Target, a clan AA aspartic protease from the TACK group of archaea: MGVRVRVSIRYKENNITTVALVNSGYESEIPEIHLPLALARRLGLPLERLRAERYRVVGSETTTYVLGYVEVKVITEDRESEWVRARAVSVPGEPEVLLGDAIIEELGIDVVKPRSGLWRFIDEEKLRRSEEAEYWVE

Starting design, a 68-residue minibinder: QKEREKELRKLAEKYKKEFIKYLRKHSKNKKFIESAEKFLDELIKLEPKAALNFIFNFADFDEYVKNQ

The predicted pose of the binder on its target:
């Protein structure tokens, strides 16, 4: 359930392509992406330098840990978005890549029918179908 | 190599237990403590050295553990 899109995530010279959940309920003031720690490590984010200086408690239920900054673009069979710089965060136990509302907007993603899994680039009429979920577990 | 990584994980588990004990003693925010424990569990599985660094750096810089 929900709309999922294929993304490329870049950190320095490292690049990983995976599927991300478009989560408009994930609010942020700047472009933000949730990364599973397994993906973050493979991408080369410096987990050894993690500081809890920037964690947030959302609704007093969820603590998020800031991992750094990455670049993200949407990839489809006939078009790619521009790269968007985003804050990378992690939530314990979440195995999917999640896109926050700010980066969804910057990537030009328009969810047309969330239950049916239909979306488009905001500047196109072409409807596209959701991808299958990809999970990052260990 | 394989034995060294196993020993490093054991060390990280030991310090995680001490760190969580410290958090329980100085914080009343149970959800924060549970989140930290889960985060460290994941980190130890992936990169035990990173878990150790997180524990020691966190204690140096984060006064608000006492306010949580």
């Amino acid at each position: 359930m929900g709309v999922r899109v294929r993304v490329s995530i870049r950190y320095k010279e490292n690049n990983i392509t995976t599927v991300a959940l478009v989560n408009s309920g994930y609010e942020s003031e700047i472009p933000e992406i949730h990364l599973p720690l397994a993906l973050a490590r493979r991408l080369g984010l410096p987990l050894e330098r993690l500081r809890a200086e920037r964690y947030r408690v959302v609704g007093s239920e969820t603590t998020t840990y800031v991992l750094g900054y990455v670049e993200v673009k949407v990839i489809t069979e006939d078009r790619e978005s521009e790269w968007v710089r985003a804050r990378a965060v992690s939530v314990p136990g979440e195995p999917e890549v999640l896109l926050g509302d700010a980066i969804i907007e910057e990537l030009g993603i328009d969810v047309v029918k969330p239950r049916s899994g239909l979306w488009r680039f905001i500047d196109e009429e072409k409807l596209r179908r959701s991808e299958e979920a990809e999970y990052w577990v260990e | 190599q394989k034995e060294r990584e196993k020993e490093l994980r054991k060390l990280a588990e030991k310090y995680k237990k001490e760190f969580i004990k410290y958090l329980r003693k100085h914080s009343k925010n149970k959800k924060f403590i549970e989140s930290a424990e889960k985060f460290l569990d994941e980190l130890i599985k992936l990169e035990p050295k990173a878990a150790l660094n997180f524990i020691f750096n966190f204690a140096d810089f984060d006064e608000y553990v006492k306010n949580q």

The site on the target combined a hydrophobic patch (Leu37, Ala38, Leu47, Leu50, Ala52, Tyr65 and Pro92) with charged residues including Arg41, Glu48, Arg54 and Glu61. The binder's second helix lay across it, presenting Phe32, Ser35, Phe39, Leu43 and Leu46, while Ala50 and Phe54 contributed from the third helix. All structures and binding effects here were computed, not measured, and may be mistaken. Each candidate carried mutations in the binder and was compared with the parent, the best design up to that point.

The binder was first changed by Phe61Tyr, with no net effect on predicted binding. Phe61, in the fourth helix, had rested against target Arg51, whereas the tyrosine found no lasting partner. That contact apparently mattered little, and the starting design remained the parent.

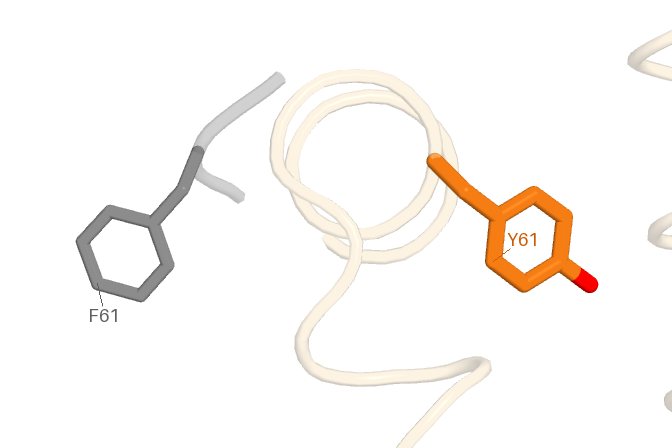
Phe61Tyr, with the old binder laid onto the new pose, the old side chain gray and the new one orange; target residues, otherwise blue, are too distant to appear. Throughout, dashed lines are the polar contacts of just the one model drawn; the text follows the consensus of the predictions, so the two can differ.

Candidate Ser35Phe/Phe39Asn/Glu42Ser/Phe61Tyr was predicted to bind more loosely than the parent, and could not be placed reliably on the target. Ser35 had hydrogen-bonded to target Tyr65, Phe39 had covered Leu37, Leu50, Tyr65 and Pro92, and Glu42 had bonded to the Gly93 backbone. A polar asparagine seems ill suited to that hydrophobic patch, though its effect was not isolated.

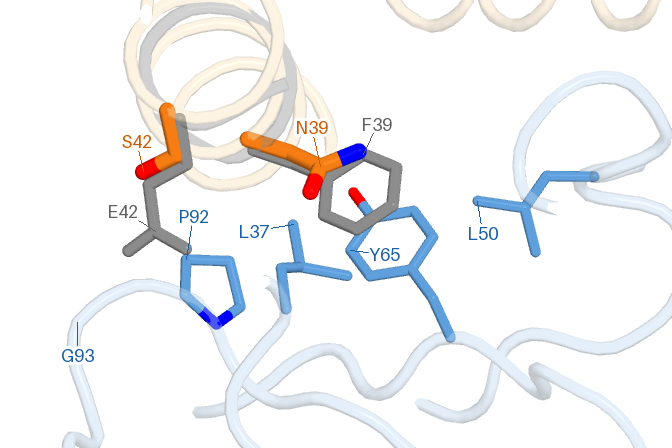
Phe39Asn and Glu42Ser laid onto the parent's pose, with target Leu37, Leu50, Tyr65, Pro92 and Gly93.

In predicted binding, Ser35Trp/Glu42Gln/Lys49Arg/Asn57Arg underperformed the parent, leaving no dependable model of the complex. Binder Lys49 and Asn57 had only grazed the target. The likelier cause lay in the second helix, where a bulky tryptophan replaced the small serine bonded to target Tyr65.

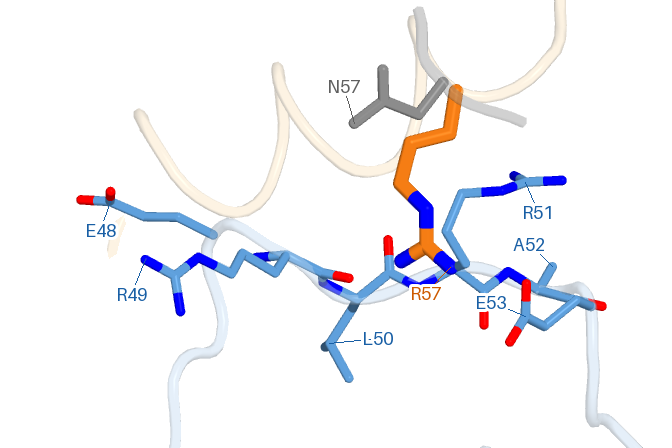
Asn57Arg laid onto the parent's pose, beside target residues Glu48 through Glu53.

With Ala36Asp, the binder was expected to bind more strongly. Ala36, in the second helix, had hardly reached target Tyr65. The aspartate formed a salt bridge with target Arg54 and hydrogen bonds with Tyr65, one involving backbone. Binder Phe32 also settled against Arg54, and Ser35 added a backbone hydrogen bond with Tyr65. A short carboxylate probably suited this spot because it could serve both the arginine and the tyrosine. This candidate became the parent.

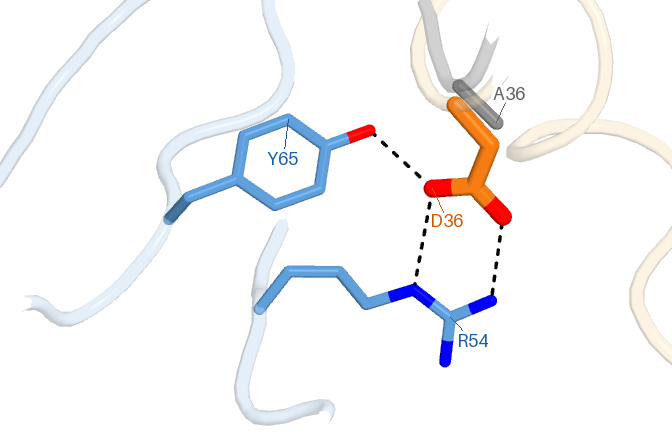
Ala36Asp with target Arg54 and Tyr65.

Next evaluated was Phe54Tyr, modelled as a looser binder than the parent. Either ring packed against target Tyr65 from the third helix, and binder Leu46 gained contact with Arg41. The contacts did not explain the decline, and the mutation was set aside.

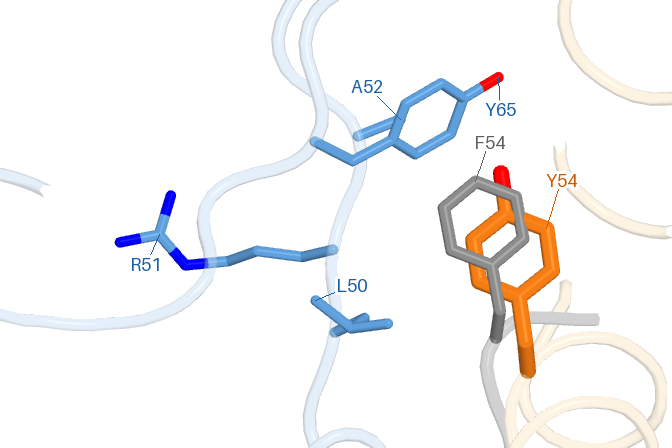
Phe54Tyr with target Leu50, Arg51, Ala52 and Tyr65.

The binder was changed by Lys31Phe/Phe32Ala/Asp36Ala/Glu47Gln, and a large impairment of predicted binding followed, with no trustworthy pose. The mutations removed the groups behind both salt bridges, Asp36 to target Arg54 and Glu47 to target Arg41, along with the Phe32 ring that lay on Arg54. Losing both partners of Arg54 plausibly contributed.

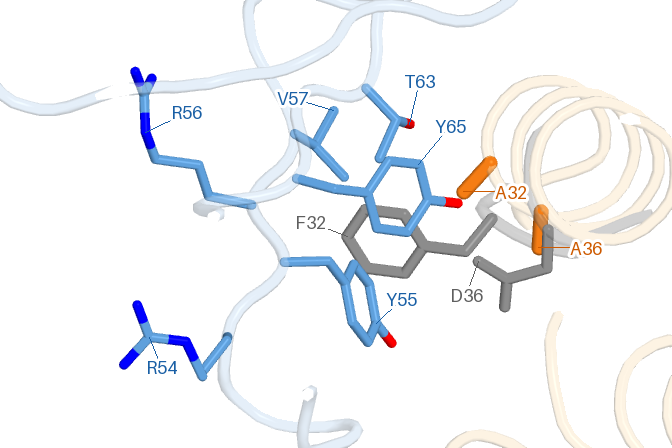
Phe32Ala and Asp36Ala with target Arg54, Tyr55, Arg56, Val57, Thr63 and Tyr65.

Phe39Leu came out as likely tighter than the parent in the prediction. The phenylalanine had touched target Leu37, Leu50 and Tyr65; leucine kept the latter two and reached Pro92. Binder Glu42 now met Leu37, and Asn29 met target Glu61. The smaller side chain, still hydrophobic, may have let the helix settle slightly differently. It was carried forward.

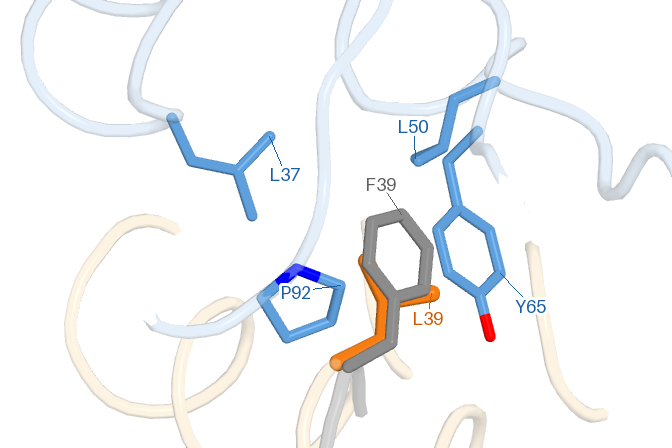
Phe39Leu with target Leu37, Leu50, Tyr65 and Pro92.

The computed binding of Ser35His/Leu43Tyr/Leu46Tyr/Glu47His fell far below the parent's, and its position on the target was unresolved. Binder Leu43 had fitted against target Leu37, Leu47 and Leu50, and Leu46 against Leu37, Ala38, Arg41 and Glu138. Tyrosines may have been too large there, although the Ser35 hydrogen bonds and Glu47 salt bridge were also at stake.

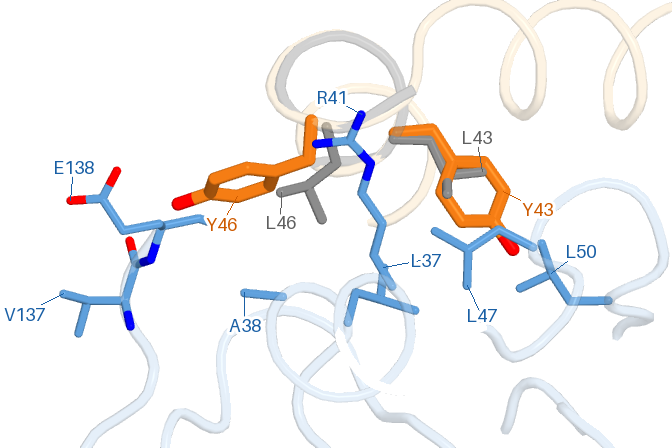
Leu43Tyr and Leu46Tyr laid onto the parent's pose, with target Leu37, Ala38, Arg41, Leu47, Leu50 and Glu138.

Given Lys31Glu/Lys38His/Glu42Pro/Leu46Lys, the binder was expected to bind much less strongly, and no convincing complex emerged. Glu31 would face target Glu61 and Lys46 would face target Arg41, pairing like charges in both places. Proline could also distort the second helix where Glu42 had bonded to target Gly93. Any of these might have been responsible.

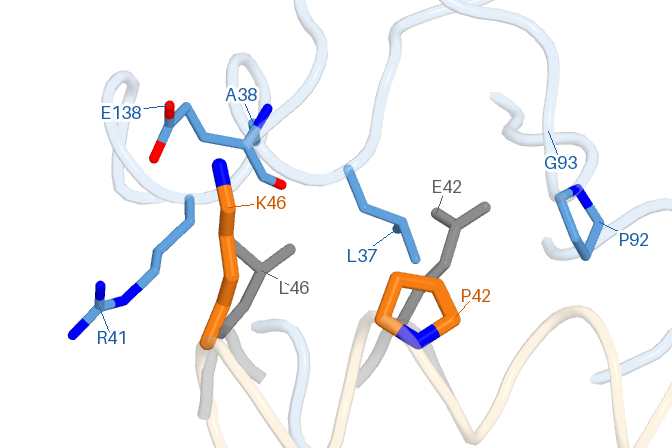
Leu46Lys and Glu42Pro laid onto the parent's pose, with target Leu37, Ala38, Arg41, Pro92, Gly93 and Glu138.

Evaluation of Glu47Ser gave a binder predicted to be about as tight as the parent. In the loop after the second helix, Glu47 had paired with target Arg41 but also sat near the like charge of Glu48. Serine made no stable contact, and binder Glu42 and Leu43 lost touch with target Leu37. Relief from repulsion may have offset these losses. The parent kept Glu47.

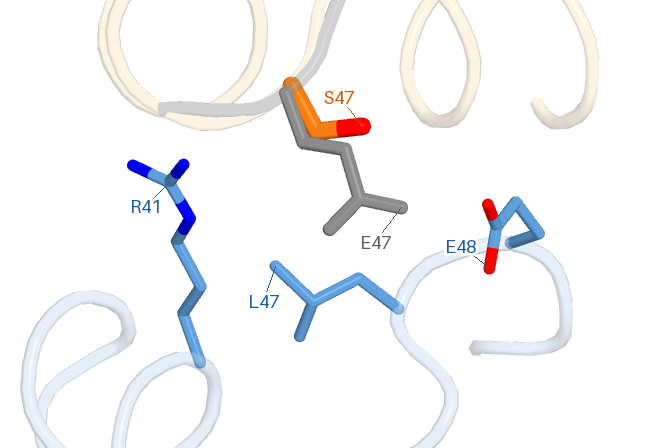
Glu47Ser with target Arg41, Leu47 and Glu48.

The binder was changed by Phe19Leu/His26Asn/Leu39Phe/Phe54Tyr, which enhanced predicted binding. Positions 19 and 26, in the first helix, had no persistent target contact before or after. The restored Phe39 regained target Leu37 and gave up Pro92, while Tyr54 lay on Leu50 and Ala52 instead of Ala52 and Tyr65. Binder Asn53 now hydrogen-bonded to the backbone of target Glu48, and Glu47 no longer sat close to that residue's charge.

Phe39 and Tyr54 had each been the less favored choice in single comparisons, so their value may have depended on context, or the first helix may have helped indirectly. No one mutation could be credited, and all four passed into the new parent.

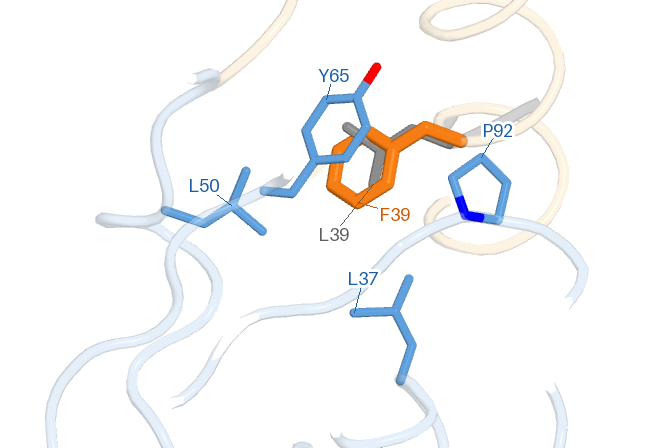
Leu39Phe with target Leu37, Leu50, Tyr65 and Pro92.

Glu13Lys was computed to be roughly on par with the parent and was not kept. Neither residue engaged the target from this first-helix position, which probably explains why reversing the charge mattered so little.

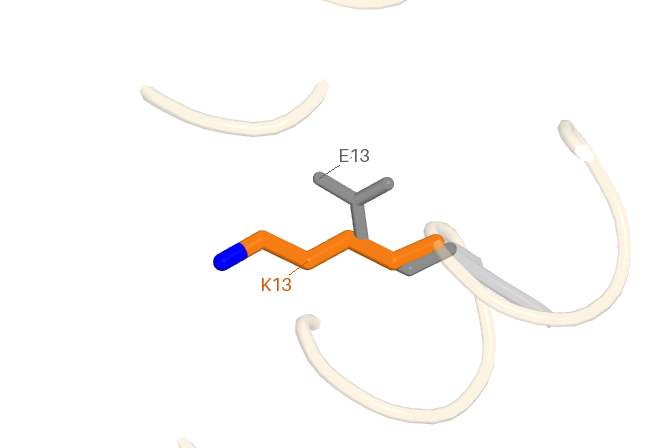
Glu13Lys, with no target residue near enough to be drawn.

In modelled binding, Lys31Arg/Leu43Met/Lys45Asn/Asn53Glu trailed the parent by a wide margin. Arg31 gained a salt bridge with target Glu61, but Met43 only brushed Leu37 and Leu50, where leucine had packed against both and against Leu47. Glu53 lost the backbone hydrogen bond and put an acid against target Glu48, while position 45 stayed marginal. Binder Phe32 also lost its contact with Glu61, and Leu46 its packing on Arg41. The new salt bridge apparently could not make up for these losses.

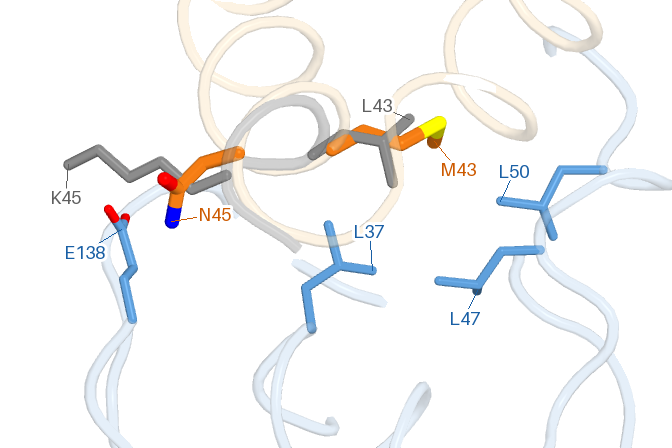
Leu43Met and Lys45Asn with target Leu37, Leu47, Leu50 and Glu138.

Once mutated by Phe32Tyr/Asp36Ile/Glu42Thr/Asn53Pro, the binder was expected to bind far more weakly, and its pose was uncertain. Phe32 had nestled among target Arg54, Tyr55, Arg56, Glu61 and Thr62. Isoleucine could not reproduce the Asp36 salt bridge, and proline risked disturbing the third helix where Asn53 had bonded to target Glu48. Their separate effects remained unknown.

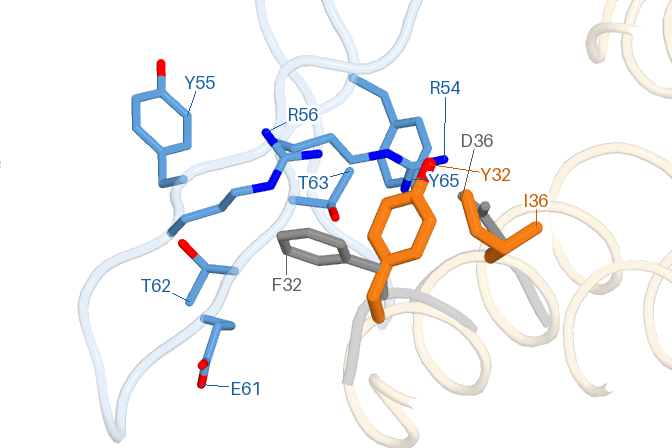
Phe32Tyr and Asp36Ile laid onto the parent's pose, with target Arg54, Tyr55, Arg56, Glu61, Thr62, Thr63 and Tyr65.

Phe39Tyr was evaluated next and proved a much looser binder in the prediction, with no reliable placement. Phe39 had sat against target Leu37, Leu50 and Tyr65. Since both phenylalanine and leucine were accommodated, the added hydroxyl probably either crowded this hydrophobic pocket or was buried without a partner.

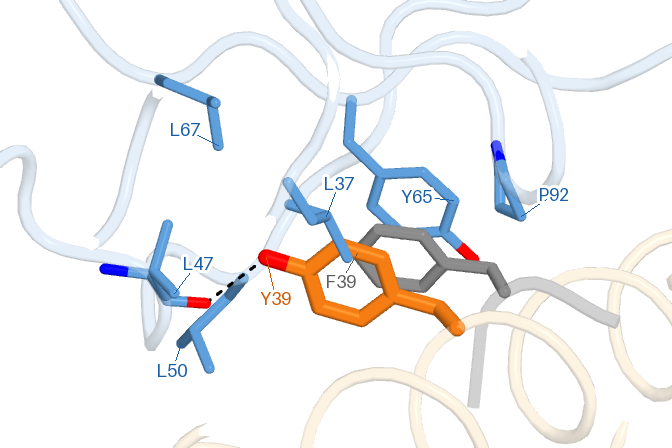
Phe39Tyr with target Leu37, Leu47, Leu50, Tyr65, Leu67 and Pro92.

The binder was changed by Ser35Thr/Lys38Arg/Phe39Trp/Leu43Met, and predicted binding was severely impaired, with no credible complex. All four positions had touched the target: Ser35 at Tyr65, Lys38 at Pro92, and Phe39 and Leu43 on the leucine patch. Tryptophan may have overfilled the pocket, but the other mutations could also have contributed.

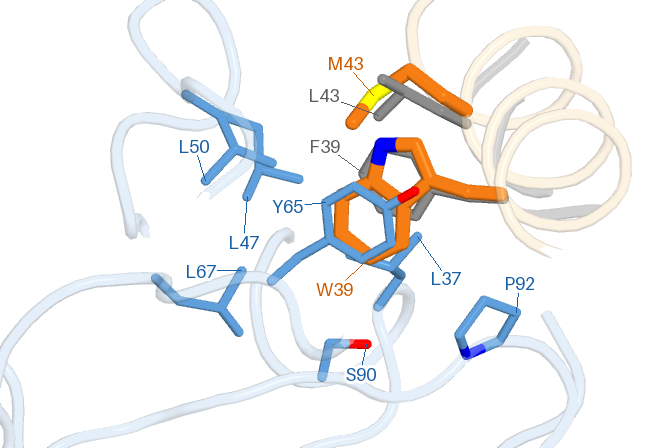
Phe39Trp and Leu43Met with target Leu37, Leu47, Leu50, Tyr65, Leu67, Ser90 and Pro92.

Lys31Leu/Leu43Val/Glu47Asp/Ala50Ser was predicted to be far looser than the parent and settled into no clear pose. Valine would have less reach toward the target leucines than Leu43, and serine added polarity where Ala50 had fitted against target Leu47 and Glu48. The contacts with target Glu61 and Arg41, made by Lys31 and Glu47, were also affected, so the cause stayed ambiguous.

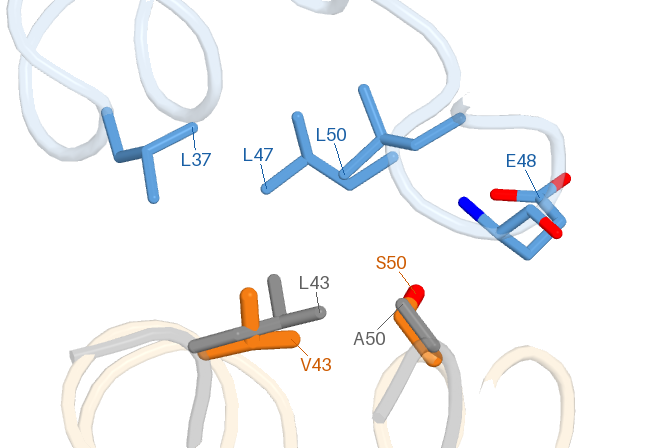
Ala50Ser and Leu43Val with target Leu37, Leu47, Glu48 and Leu50.

The modelled binding of Ser35Phe fell well short of the parent's, and the binder could not be positioned with confidence. Serine had been hydrogen-bonded to target Tyr65; phenylalanine lacked its hydroxyl and probably did not fit so close to the target. This suggested that position 35 had also contributed to the losses in earlier candidates that enlarged it.

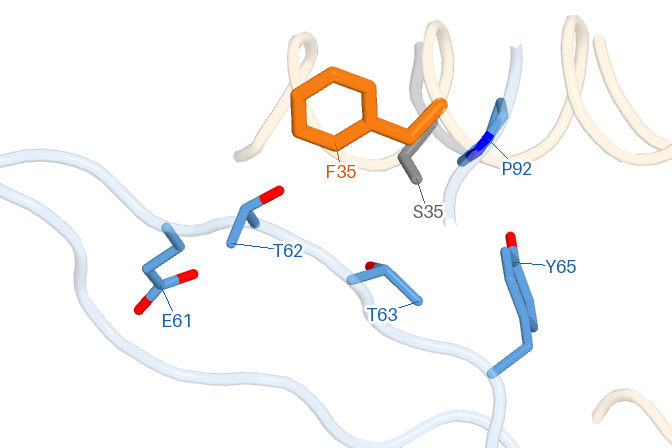
Ser35Phe with target Glu61, Thr62, Thr63, Tyr65 and Pro92.

With Asp36Ile/Tyr54Phe/Ala59Pro/Asp60Gly, the binder was expected to bind much less strongly. Ile36 packed on target Tyr65 and retained the backbone hydrogen bond, but lost the other hydrogen bond and the Arg54 salt bridge. Binder Phe32 came away from target Arg54, Arg56 and Glu61. Gly60 made no lasting contact, while Phe54, Asn57, Phe58 and Pro59 added packing on target Arg51 or Ala52, and Lys31 paired with Glu61. Those gains seemed unable to replace the network around Asp36, though proline and glycine might also have destabilized the fourth helix.

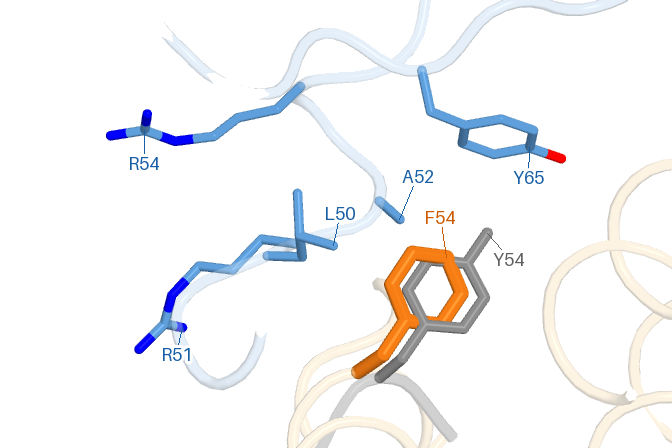
Tyr54Phe with target Leu50, Arg51, Ala52, Arg54 and Tyr65.

The best design overall carried Phe19Leu/His26Asn/Ala36Asp/Phe54Tyr relative to the start. It was predicted to bind far better than the starting design, with a confidently modelled interface.

Final design: QKEREKELRKLAEKYKKELIKYLRKNSKNKKFIESDEKFLDELIKLEPKAALNYIFNFADFDEYVKNQ

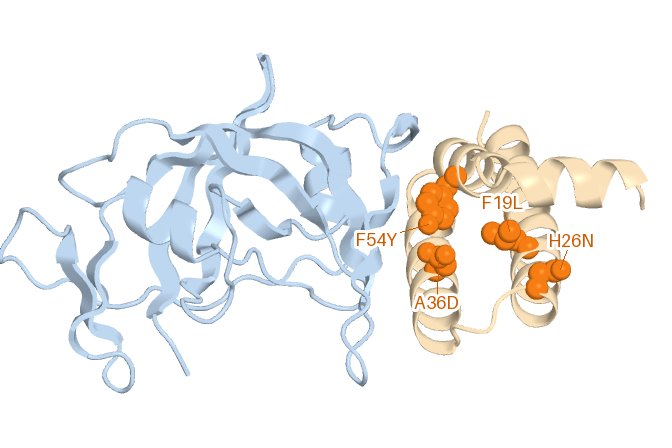
The final complex, with the target pale blue, the binder pale orange and side chains differing from the start as orange spheres.

The predictions favored a binder whose second helix joined a small polar network to a closely fitted hydrophobic face. The network needed a small hydrogen-bonding residue, Ser35, at target Tyr65 and an acid, Asp36, bridging Tyr65 and Arg54, with the Phe32 ring alongside. The hydrophobic face called for phenylalanine or leucine at 39. It retained Leu43, Leu46 and Ala50 against the target's leucines, although those positions were varied only in combinations. In the third helix, Asn53 bonded to the backbone of target Glu48, and the preference between phenylalanine and tyrosine at 54 appeared to depend on context. Binder positions 13, 47 and 61 tolerated the single mutations tried.

The clearest things to avoid, according to the predictions, were a bulky ring at 35, a hydroxyl on the ring at 39 and loss of the acid at 36. Mixed candidates also argued, less firmly, against replacing Leu43 or Leu46, putting proline in the contacting helices, or facing target Arg41, Glu48 or Glu61 with a like charge.